The target is arsenate reductase from Flammeovirga, and the sequence may cover only one domain of it. The binder is an antibody Fv, with residues numbered sequentially along each chain; H: marks the heavy chain and L: the light chain.

Target sequence: MTLSDENPMKTVFIYDSTSTSQVVLLAEVKTKTKVKTVVLNHSNLTVKLLNELVRKMQSGAACMLINENSPWYRCFSNDINEMSESVLIQTLTEYPSLLKTPIVVHEDEVLIDPTIEHIFDVYEDMYV

Starting design: VH: QVQLVQSGAEVKKPGESVKVSCKASGYTFTDYNIHWVRQAPGQGLEWMGWIPLILGITQYNEKFKGRVTITADKSTSTAYMELSSLRSEDTAVYYCARQSGGFDYWGQGTTVTVSS VL: DIQMTQSPSSLSASVGDRVTITCKASQNINSELAWYQQKPGKAPKLLISSATTLQSGVPSRFSGSGSGTDFTLTISSLQPEDFATYFCQQRYSPASTFGQGTKVEIK

This is the structural model for those sequences.
């Protein structure tokens, strides 16, 4: 699964399908635009996907993707800000709950855990 | 050709310790984490702990905390599990397993018998 | 710890039968569940990871479904080599736990 798969939809939504709040947010975004969804699991969370995601992020810092509420966070917390990008990406693929979700990607803009208002403010053409 | 080869069977008395080895071959040892799982006769599987080989903190099942030590020697591609203060209920087959999503490769198992 | 409860603990079936084994988690584990097959005297063999992903070399008659707390392993047409004990495992938390197992016996 990659962000660069031929996708006529402008928006990619990476999310935890077992989270009621994220499912609700996805439904709200779908009322406004076509959305490609990526369900959070080992099969979908690839090195290629995460590399593409990091390249689109303005800061380029993969550590911004880390969910500090993950059961796995404490296993890595002493080193998370000092991990090389490649090690951090590999870790995220193995422990999906370490990825902060939802993530909304529109063209080259990446929003991490956004509100519905933030999504619509930043992606001003979503109503097309 | 991924293989995990464990050390041989052990017979121990209560209060002793056992150290089981798990030698990995057919892959880059430090790319994958190693877990230890045991199975008492006629019983299910019980996770004991794991060792991260690139980065991270070793974790143990609270049931064994204080009695189990998991280590690795990267130069020989070998993981170790040591269980101290053995009891008769520690009689089990002990497995090492490689993590890649699930536990995709397992050692052949090491039978540890604890009897007086 | 996250408790994993399998149903049934054992079952008898004939070759060709459809077999369904369930696994329930004591809390939401997303899709962080694996299924294993174990034959007597052998190490467990991984069948399915991430609740639904079939491992390479595992026959397509095996399938997994579910997310959250309720998971199912299905064998669509039981074969002689499928008589074994099956375990689920959660890997949502570092303190991984297994279900108690389901023994599939010949009828």
């Amino acid at each position: 699964m990659t962000l660069s798969d031929e996708n006529p939809m402008k928006t990619v939504f990476i999310y935890d399908s077992t989270s009621t709040s994220q499912v609700v947010l996805l439904a709200e975004v779908k009322t406004k635009t076509k959305v490609k969804t990526v369900v959070l699991n080992h099969s979908n969370l690839t090195v290629k996907l995460l590399n593409e995601l990091v390249r689109k992020m303005q800061s380029g810092a993969a550590c911004m993707l880390i969910n500090e509420n993950s059961p796995w966070y404490r296993c890595f917390s002493n080193d998370i800000n000092e991990m090389s990008e490649s090690v951090l990406i590999q870790t995220l693929t193995e422990y999906p709950s370490l990825l902060k979700t939802p993530i909304v990607v529109h063209e080259d803009e990446v929003l991490i855990d956004p509100t519905i208002e933030h999504i619509f403010d930043v992606y001003e053409d979503m109503y097309v | 050709q991924v293989q995990l080869v464990q050390s041989g069977a052990e017979v121990k008395k209560p209060g002793e310790s056992v150290k089981v080895s798990c030698k990995a071959s057919g892959y880059t040892f430090t790319d994958y984490n190693i877990h230890w799982v045991r199975q008492a006769p006629g019983q299910g599987l019980e996770w004991m702990g794991w060792i991260p080989l690139i980065l991270g903190i070793t974790q143990y099942n609270e049931k064994f905390k204080g009695r189990v030590t998991i280590t690795a020697d990267k130069s020989t591609s070998t993981a170790y599990m040591e269980l101290s203060s053995l009891r008769s209920e520690d009689t089990a087959v002990y497995y090492c397993a490689r993590q890649s999503g699930g536990f995709d490769y397992w050692g052949q198992g090491t039978t540890v018998t604890v009897s007086s | 710890d996250i408790q994993m409860t399998q149903s049934p603990s054992s079952l008898s079936a004939s070759v060709g039968d459809r077999v369904t084994i369930t696994c329930k988690a004591s809390q939401n584990i997303n899709s962080e569940l694996a299924w294993y097959q174990q034959k007597p005297g052998k190490a467990p063999k991984l069948l399915i990871s991430s609740a639904t992903t079939l491992q390479s070399g595992v026959p397509s008659r095996f399938s997994g479904s579910g997310s959250g707390t309720d998971f199912t392993l299905t064998i669509s047409s039981l074969q002689p080599e499928d008589f074994a004990t099956y375990f689920c495992q959660q890997r949502y938390s570092p303190a991984s736990t297994f279900g108690q197992g389901t023994k599939v016996e010949i009828k």

Every structure and every effect on binding described here comes from a structure prediction model's view of the interface, not from an experiment.

The first design carries one edit, H:S100H in CDR-H3, and is predicted to improve binding over the start. H:S100 only grazes the target's E94. H:H100 touches E94 just as lightly and also reaches the target's H42. The contacts are slight, so the reason is tentative: a larger, aromatic side chain can cover more of this surface than serine's small hydroxyl. H:H100 is carried forward.

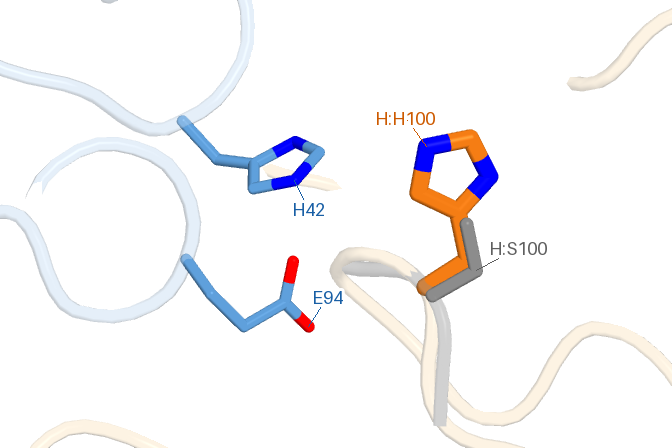
Close-up of H:S100H with the target's H42 and E94; the old side chain is gray, the new one orange and the target's residues blue. In every panel, a dashed line is a polar contact in that particular model; some don't hold up in repeat predictions, and the text doesn't count them.

Next comes H:G56E + H:H100N + L:N28L, spanning CDR-H2, CDR-H3 and CDR-L1. It is predicted to be badly damaging, and the running best stands. Before the edits, H:G56 lightly touches the target's C75, F76 and D79, H:H100 brushes H42 and E94, and L:N28 hydrogen-bonds to T18. Afterwards the model places none of the three new residues reliably, so no new contacts can be read. One plausible contributor is L:L28, whose hydrocarbon side chain cannot replace asparagine's hydrogen bond to T18, but the three edits cannot be separated.

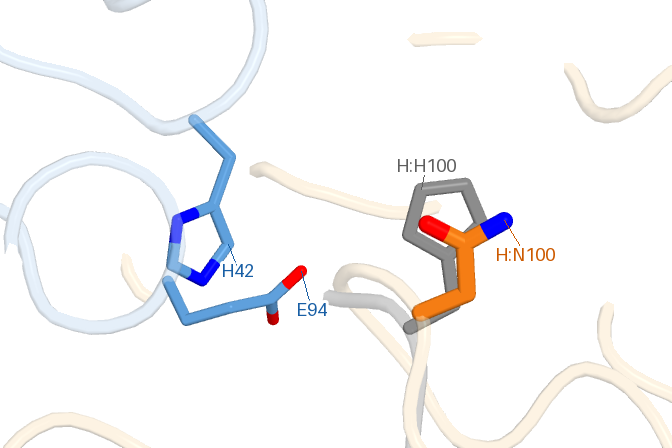
Close-up of H:H100N with the target's H42 and E94.

L:N30R + L:S93A pairs an edit in CDR-L1 with one in CDR-L3, and it outperforms the running best in silico. L:N30 hydrogen-bonds to the target's D16; L:R30 forms a salt bridge with D16 and packs against it. L:A93 keeps the light touch on P71 and W72 that L:S93 had. Elsewhere, H:W50 loses its packing on C75. Placing a positive charge beside an acidic residue probably helps, though the gain belongs to the pair. Both edits are kept.

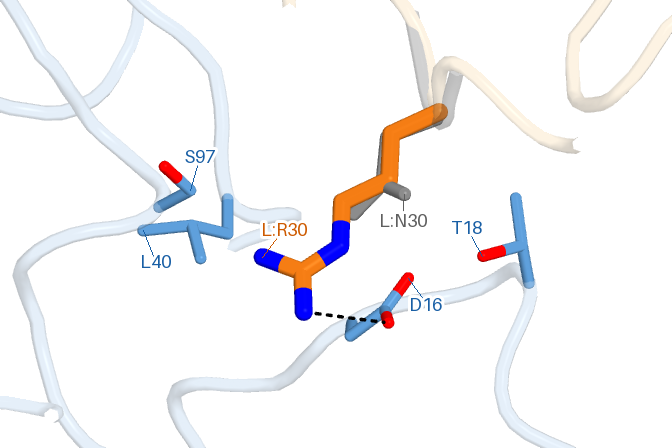
Close-up of L:N30R with the target's D16, T18, L40 and S97.

With H:G102S + L:A95P, one edit in each chain's third CDR, there is another predicted gain. Neither position has a steady contact with the target before or after, so any benefit must be indirect, perhaps through the shape of the loops. The surroundings do shift. The backbone of H:G101 gains a hydrogen bond to the target's H42, the backbone of L:R91 gains one to W72, and the side chain of L:R91 gains one to the backbone of E94. In exchange, H:L55 stops packing on V87, H:Q99 stops packing on Y95, and H:I57 loses its backbone-to-backbone hydrogen bond with C75. Both edits join the running best.

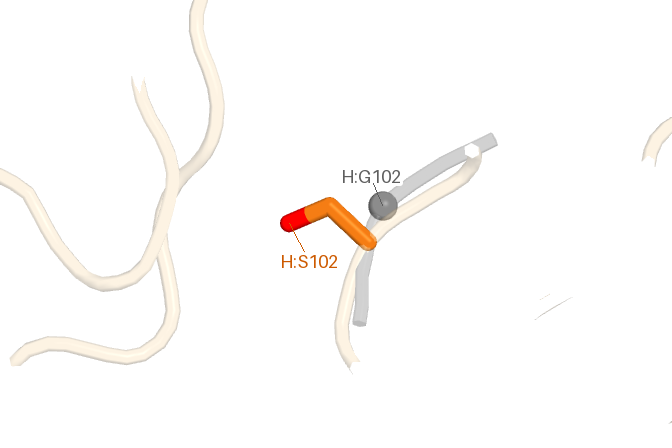
Close-up of H:G102S, with no target residue close enough to be drawn.

The design H:N33D + H:P52Q + H:F103L, with edits in all three heavy-chain CDRs, is predicted to be advantageous. H:D33 keeps the hydrogen bond to the target's Y95 that H:N33 made. H:Q52 now brushes V87, where H:P52 had no steady contact, and position 103 has none with either residue. Nearby, H:I57 picks up packing on F76 while H:L55 gives it up. These changes are too small to explain the result well; one possibility is that aspartate's charge strengthens the hydrogen bond to Y95. All three edits are carried forward.

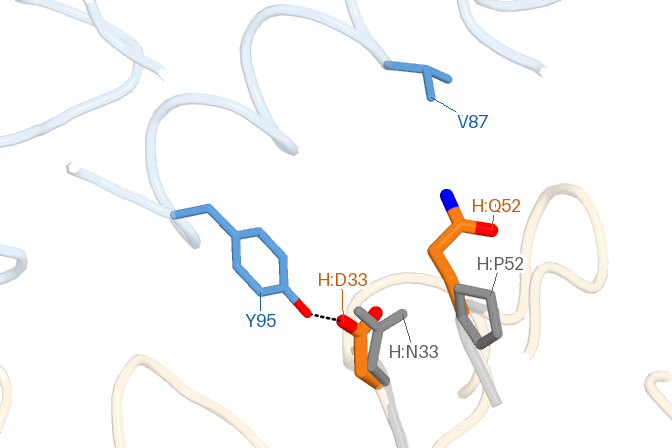
Close-up of H:N33D and H:P52Q with the target's V87 and Y95.

L:T53I, a single edit in CDR-L2, is predicted to be tolerated, leaving binding about where it was, and it is not adopted. L:T53 both hydrogen-bonds to and packs against the target's S43. L:I53 cannot hydrogen-bond through its side chain and merely brushes that serine. Losing the contact at so little predicted cost suggests that it contributes little.

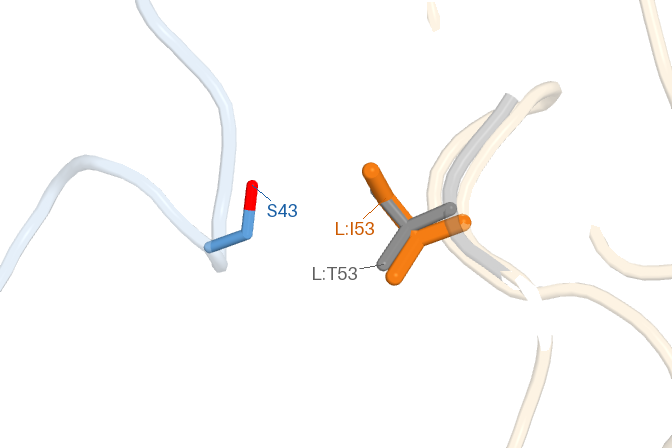
Close-up of L:T53I with the target's S43.

H:L55W + L:S49G + L:P94G changes CDR-H2, a light-chain framework position and CDR-L3. The model predicts a large loss, and the running best is unchanged. Taken alone, the tryptophan looks productive: H:L55 packs only on the target's M83, while H:W55 packs on D79, E82, M83 and V87 and hydrogen-bonds to D79. H:Q52 also gains a hydrogen bond to T91. Against that, L:P94 had packed on P71 and W72, and L:G94 only skims W72; L:G49 loses a faint touch on S43, and H:Q99 loses its hydrogen bond to Y95. Removing the proline's nonpolar bulk may be part of the problem, although no single edit can be blamed.

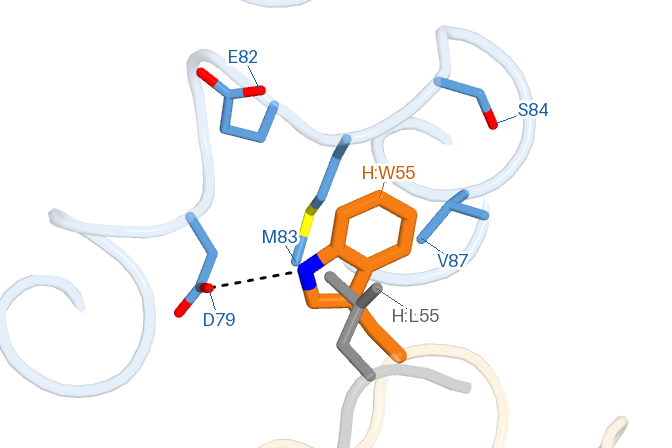
Close-up of H:L55W with the target's D79, E82, M83, S84 and V87.

L:R91Y + L:Y92H alters two neighbors in CDR-L3 and greatly underperforms the running best in silico, so neither edit is kept. Both positions keep their backbone hydrogen bonds to the target's W72. What goes is the side-chain work: L:Y91 lacks the arginine's hydrogen bond to the backbone of E94, and L:H92 still packs on P71 but no longer on S97. The disturbance spreads, with H:Q99 losing its hydrogen bond to E94, H:G101 its backbone hydrogen bond to H42, and L:E32 its packing on P96, while H:Q99 regains packing on Y95. Histidine's smaller ring probably covers this surface less well than tyrosine's, but the two edits act together.

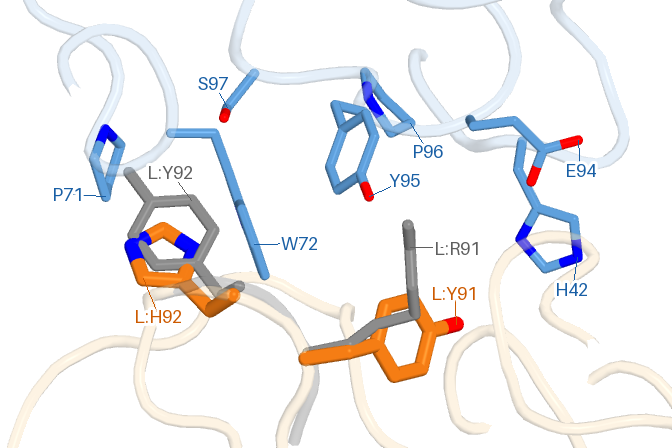
Close-up of L:R91Y and L:Y92H with the target's H42, P71, W72, E94, Y95, P96 and S97.

L:T53D returns to the CDR-L2 position facing S43. It is predicted to make essentially no difference, and L:T53 stays. L:D53 keeps the hydrogen bond to the target's S43 but loses the packing. As with isoleucine, the change in contact hardly registers, which fits a position of minor importance.

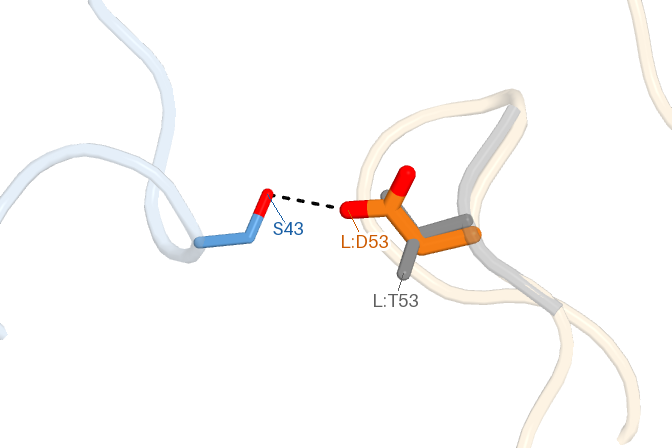
Close-up of L:T53D with the target's S43.

H:G101L + L:S31K, in CDR-H3 and CDR-L1, is predicted to impair binding severely, and the running best holds. The backbone of H:G101 hydrogen-bonds to both H42 and E94 of the target. H:L101 keeps only the bond to E94, though its side chain now packs on H42. L:K31 touches N41 as lightly as L:S31 did. Around them, H:Q99 loses its hydrogen bond to E94, H:H100 its packing on H42 and L:T53 its hydrogen bond to S43, while L:S50 gains one to H42. A likely reason is that leucine's bulk crowds a spot where glycine lets the backbone come close, though the lysine was not tested apart.

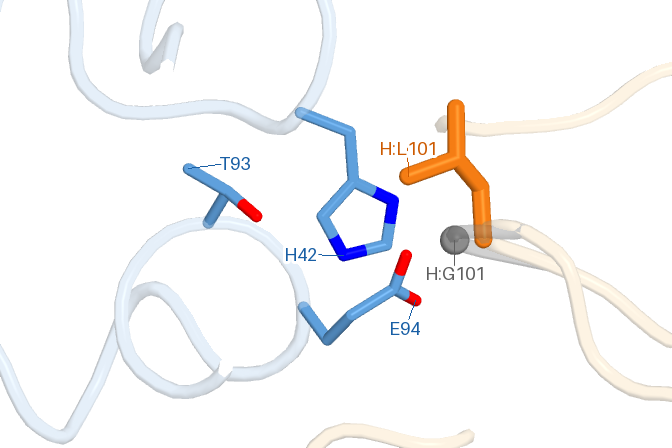
Close-up of H:G101L with the target's H42, T93 and E94.

H:D31Y + L:Y92H combines an edit in CDR-H1 with one in CDR-L3, and the result is a predicted loss; neither edit is adopted. Position 31 barely meets the target's Q90 with either residue. At L:92 the backbone hydrogen bond to W72 survives, but histidine gives up tyrosine's packing on P71 and S97. H:H100 also loses its packing on H42, and L:E32 its packing on P96. The contacts point toward the smaller ring at L:92 as the likelier weakness, without proving it.

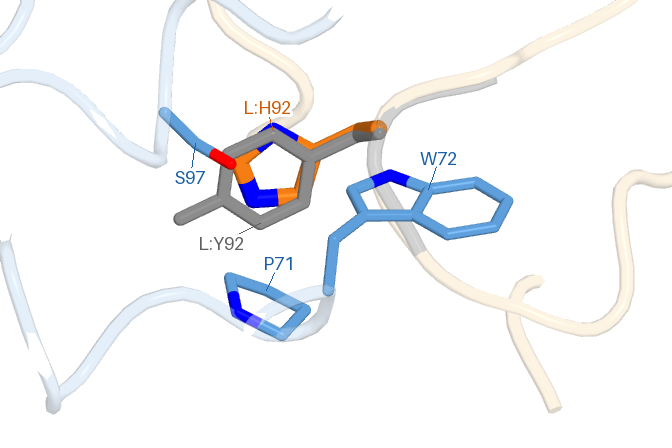
Close-up of L:Y92H with the target's P71, W72 and S97.

L:R30N + L:R91S removes two arginines from the light chain and is predicted to be damaging, so both arginines remain. L:R30 packs on the target's D16 and forms a salt bridge with it; L:N30 hydrogen-bonds to T18 instead. L:S91 keeps the backbone hydrogen bond to W72 but loses the side-chain bond to the backbone of E94, and H:Q99 loses its own hydrogen bond to E94. Serine is probably too short to do the arginine's job, but the share of each edit is unknown.

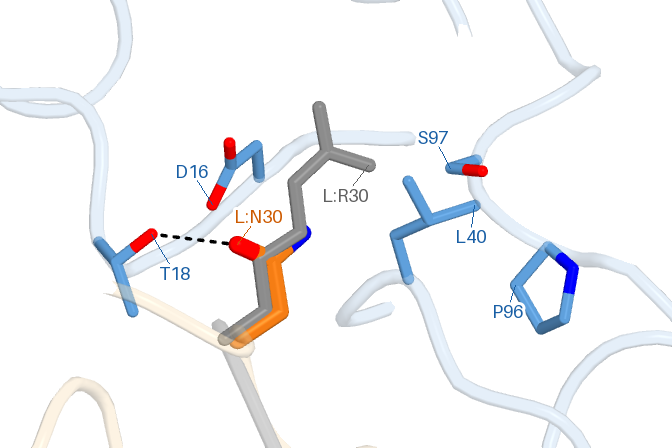
Close-up of L:R30N with the target's D16, T18, L40, P96 and S97.

For L:R30Y + L:Y92Q, in CDR-L1 and CDR-L3, the predicted loss is large and the running best stays put. L:Y30 packs on the target's D16 and T18 but has no charge to pair with D16. L:Q92 retains the backbone hydrogen bond to W72 and loses the packing on P71 and S97. Glutamine has no aromatic ring to lay against that surface, which may account for some of the damage.

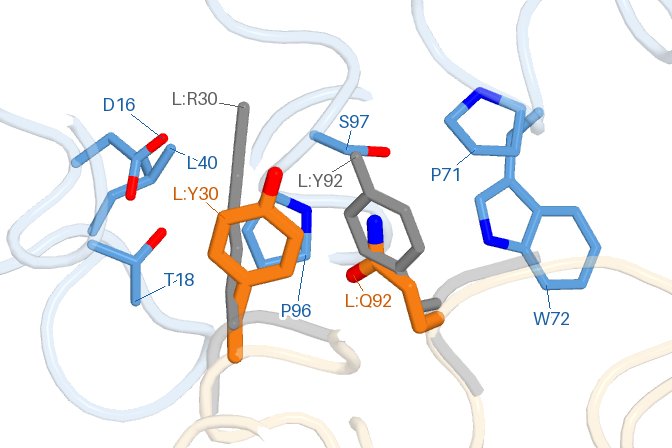
Close-up of L:R30Y and L:Y92Q with the target's D16, T18, L40, P71, W72, P96 and S97.

H:H100L revisits CDR-H3 on its own and performs on a par with the running best in silico; H:H100 is retained. Histidine and leucine both pack on the target's H42. Side-chain size may therefore matter more here than aromaticity or polarity.

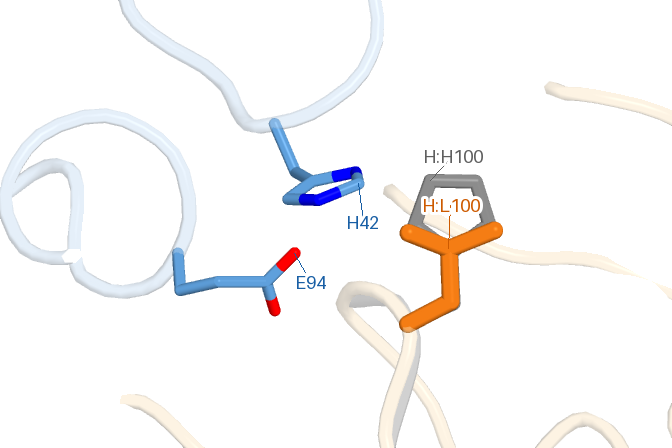
Close-up of H:H100L with the target's H42 and E94.

L:R91S + L:Y92R, again at the adjacent CDR-L3 pair, is predicted to weaken binding strongly, and neither edit is kept. Both backbone hydrogen bonds to the target's W72 persist. L:S91 loses the side-chain bond to the backbone of E94, and L:R92 packs on P71 but not S97. Further off, H:L55 loses its packing on M83, H:Q99 its hydrogen bond to E94 and H:H100 its packing on H42. Arginine is long but not aromatic, so it is probably a poor stand-in for tyrosine; the serine may well add to the harm.

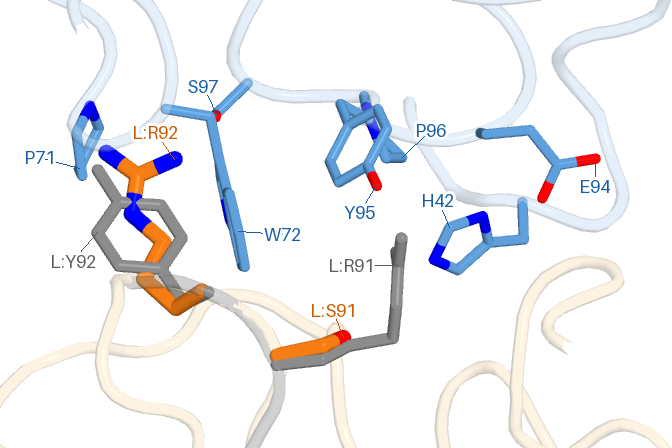
Close-up of L:R91S and L:Y92R with the target's H42, P71, W72, E94, Y95, P96 and S97.

H:Q59N + L:R30H, in CDR-H2 and CDR-L1, is predicted to be neutral overall, and the running best does not change. H:N59 packs on the target's C75 just as H:Q59 does. L:H30 replaces the salt bridge to D16 with hydrogen bonds to D16 and T18. Polar contacts can apparently stand in for the salt bridge, unless the two edits offset each other.

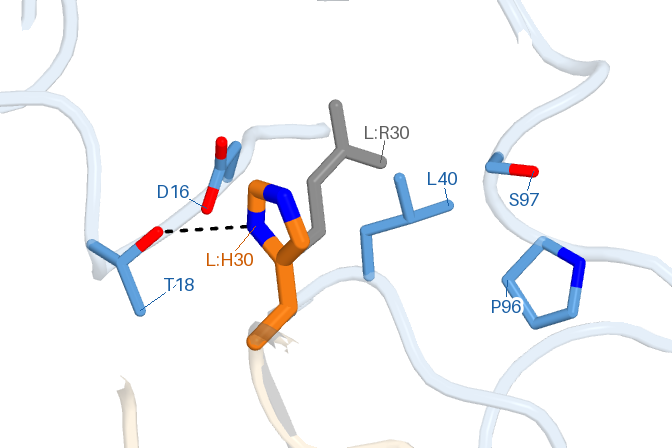
Close-up of L:R30H with the target's D16, T18, L40, P96 and S97.

H:I54L + L:S50N, one edit in each chain's second CDR, underperforms the running best in silico, and both are dropped. H:L54 packs on the target's V87 as H:I54 did. L:S50 packs on N41, and L:N50 does more, packing on N41 and H42 and hydrogen-bonding to H42 and S43. Yet H:Q99 loses its hydrogen bond to Y95, H:H100 its packing on H42, and H:G101 its backbone hydrogen bond to H42. Perhaps the larger asparagine competes with CDR-H3 for the space around H42.

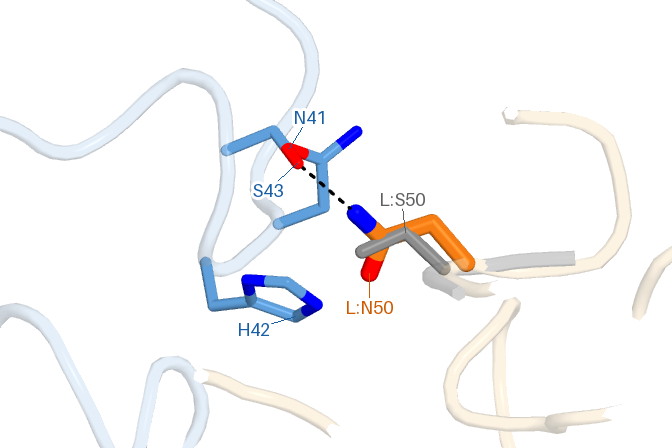
Close-up of L:S50N with the target's N41, H42 and S43.

The overall best is therefore the design that added H:N33D + H:P52Q + H:F103L to the earlier gains, and it is predicted to bind far better than the start.

Final design: VH: QVQLVQSGAEVKKPGESVKVSCKASGYTFTDYDIHWVRQAPGQGLEWMGWIQLILGITQYNEKFKGRVTITADKSTSTAYMELSSLRSEDTAVYYCARQHGSLDYWGQGTTVTVSS VL: DIQMTQSPSSLSASVGDRVTITCKASQNIRSELAWYQQKPGKAPKLLISSATTLQSGVPSRFSGSGSGTDFTLTISSLQPEDFATYFCQQRYAPPSTFGQGTKVEIK

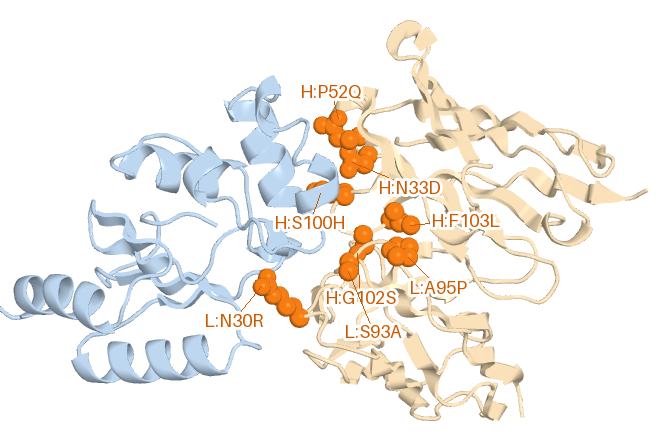
The whole final complex, with the target in pale blue, the binder in pale orange and the side chains that differ from the start as orange spheres.

What this target wants, as far as the predictions go, is a light-chain CDR3 that fits closely over P71, W72 and S97. They favor tyrosine at L:92: histidine, glutamine and arginine all came with losses, always alongside another edit. They also favor arginine at L:91, where the side chain reaches the backbone of E94; tyrosine and serine there fared badly, again only in combination. Nonpolar bulk at L:94 looks worth keeping, on the weaker evidence of one triple edit.

In the heavy chain, the predictions favor a side chain larger than serine at H:100 to cover the target's H42, with histidine and leucine equivalent, and glycine at H:101, where the backbone bonds to H42 and E94. Hydrogen-bonding residues at H:33 and H:99 suit Y95 and E94, and H:W50 offers an aromatic surface to F76 and Y95, though neither H:50 nor H:99 was varied. At L:30, facing D16, arginine and histidine both look acceptable, while asparagine and tyrosine appeared only in losing pairs. L:53 seems free to vary.

The main things to avoid are bulk at H:101, loss of the aromatic ring at L:92, and judging an edit by its own new contacts alone. H:L55W and L:S50N both gained contacts in designs that were predicted to be worse, as hydrogen bonds from CDR-H3 fell away.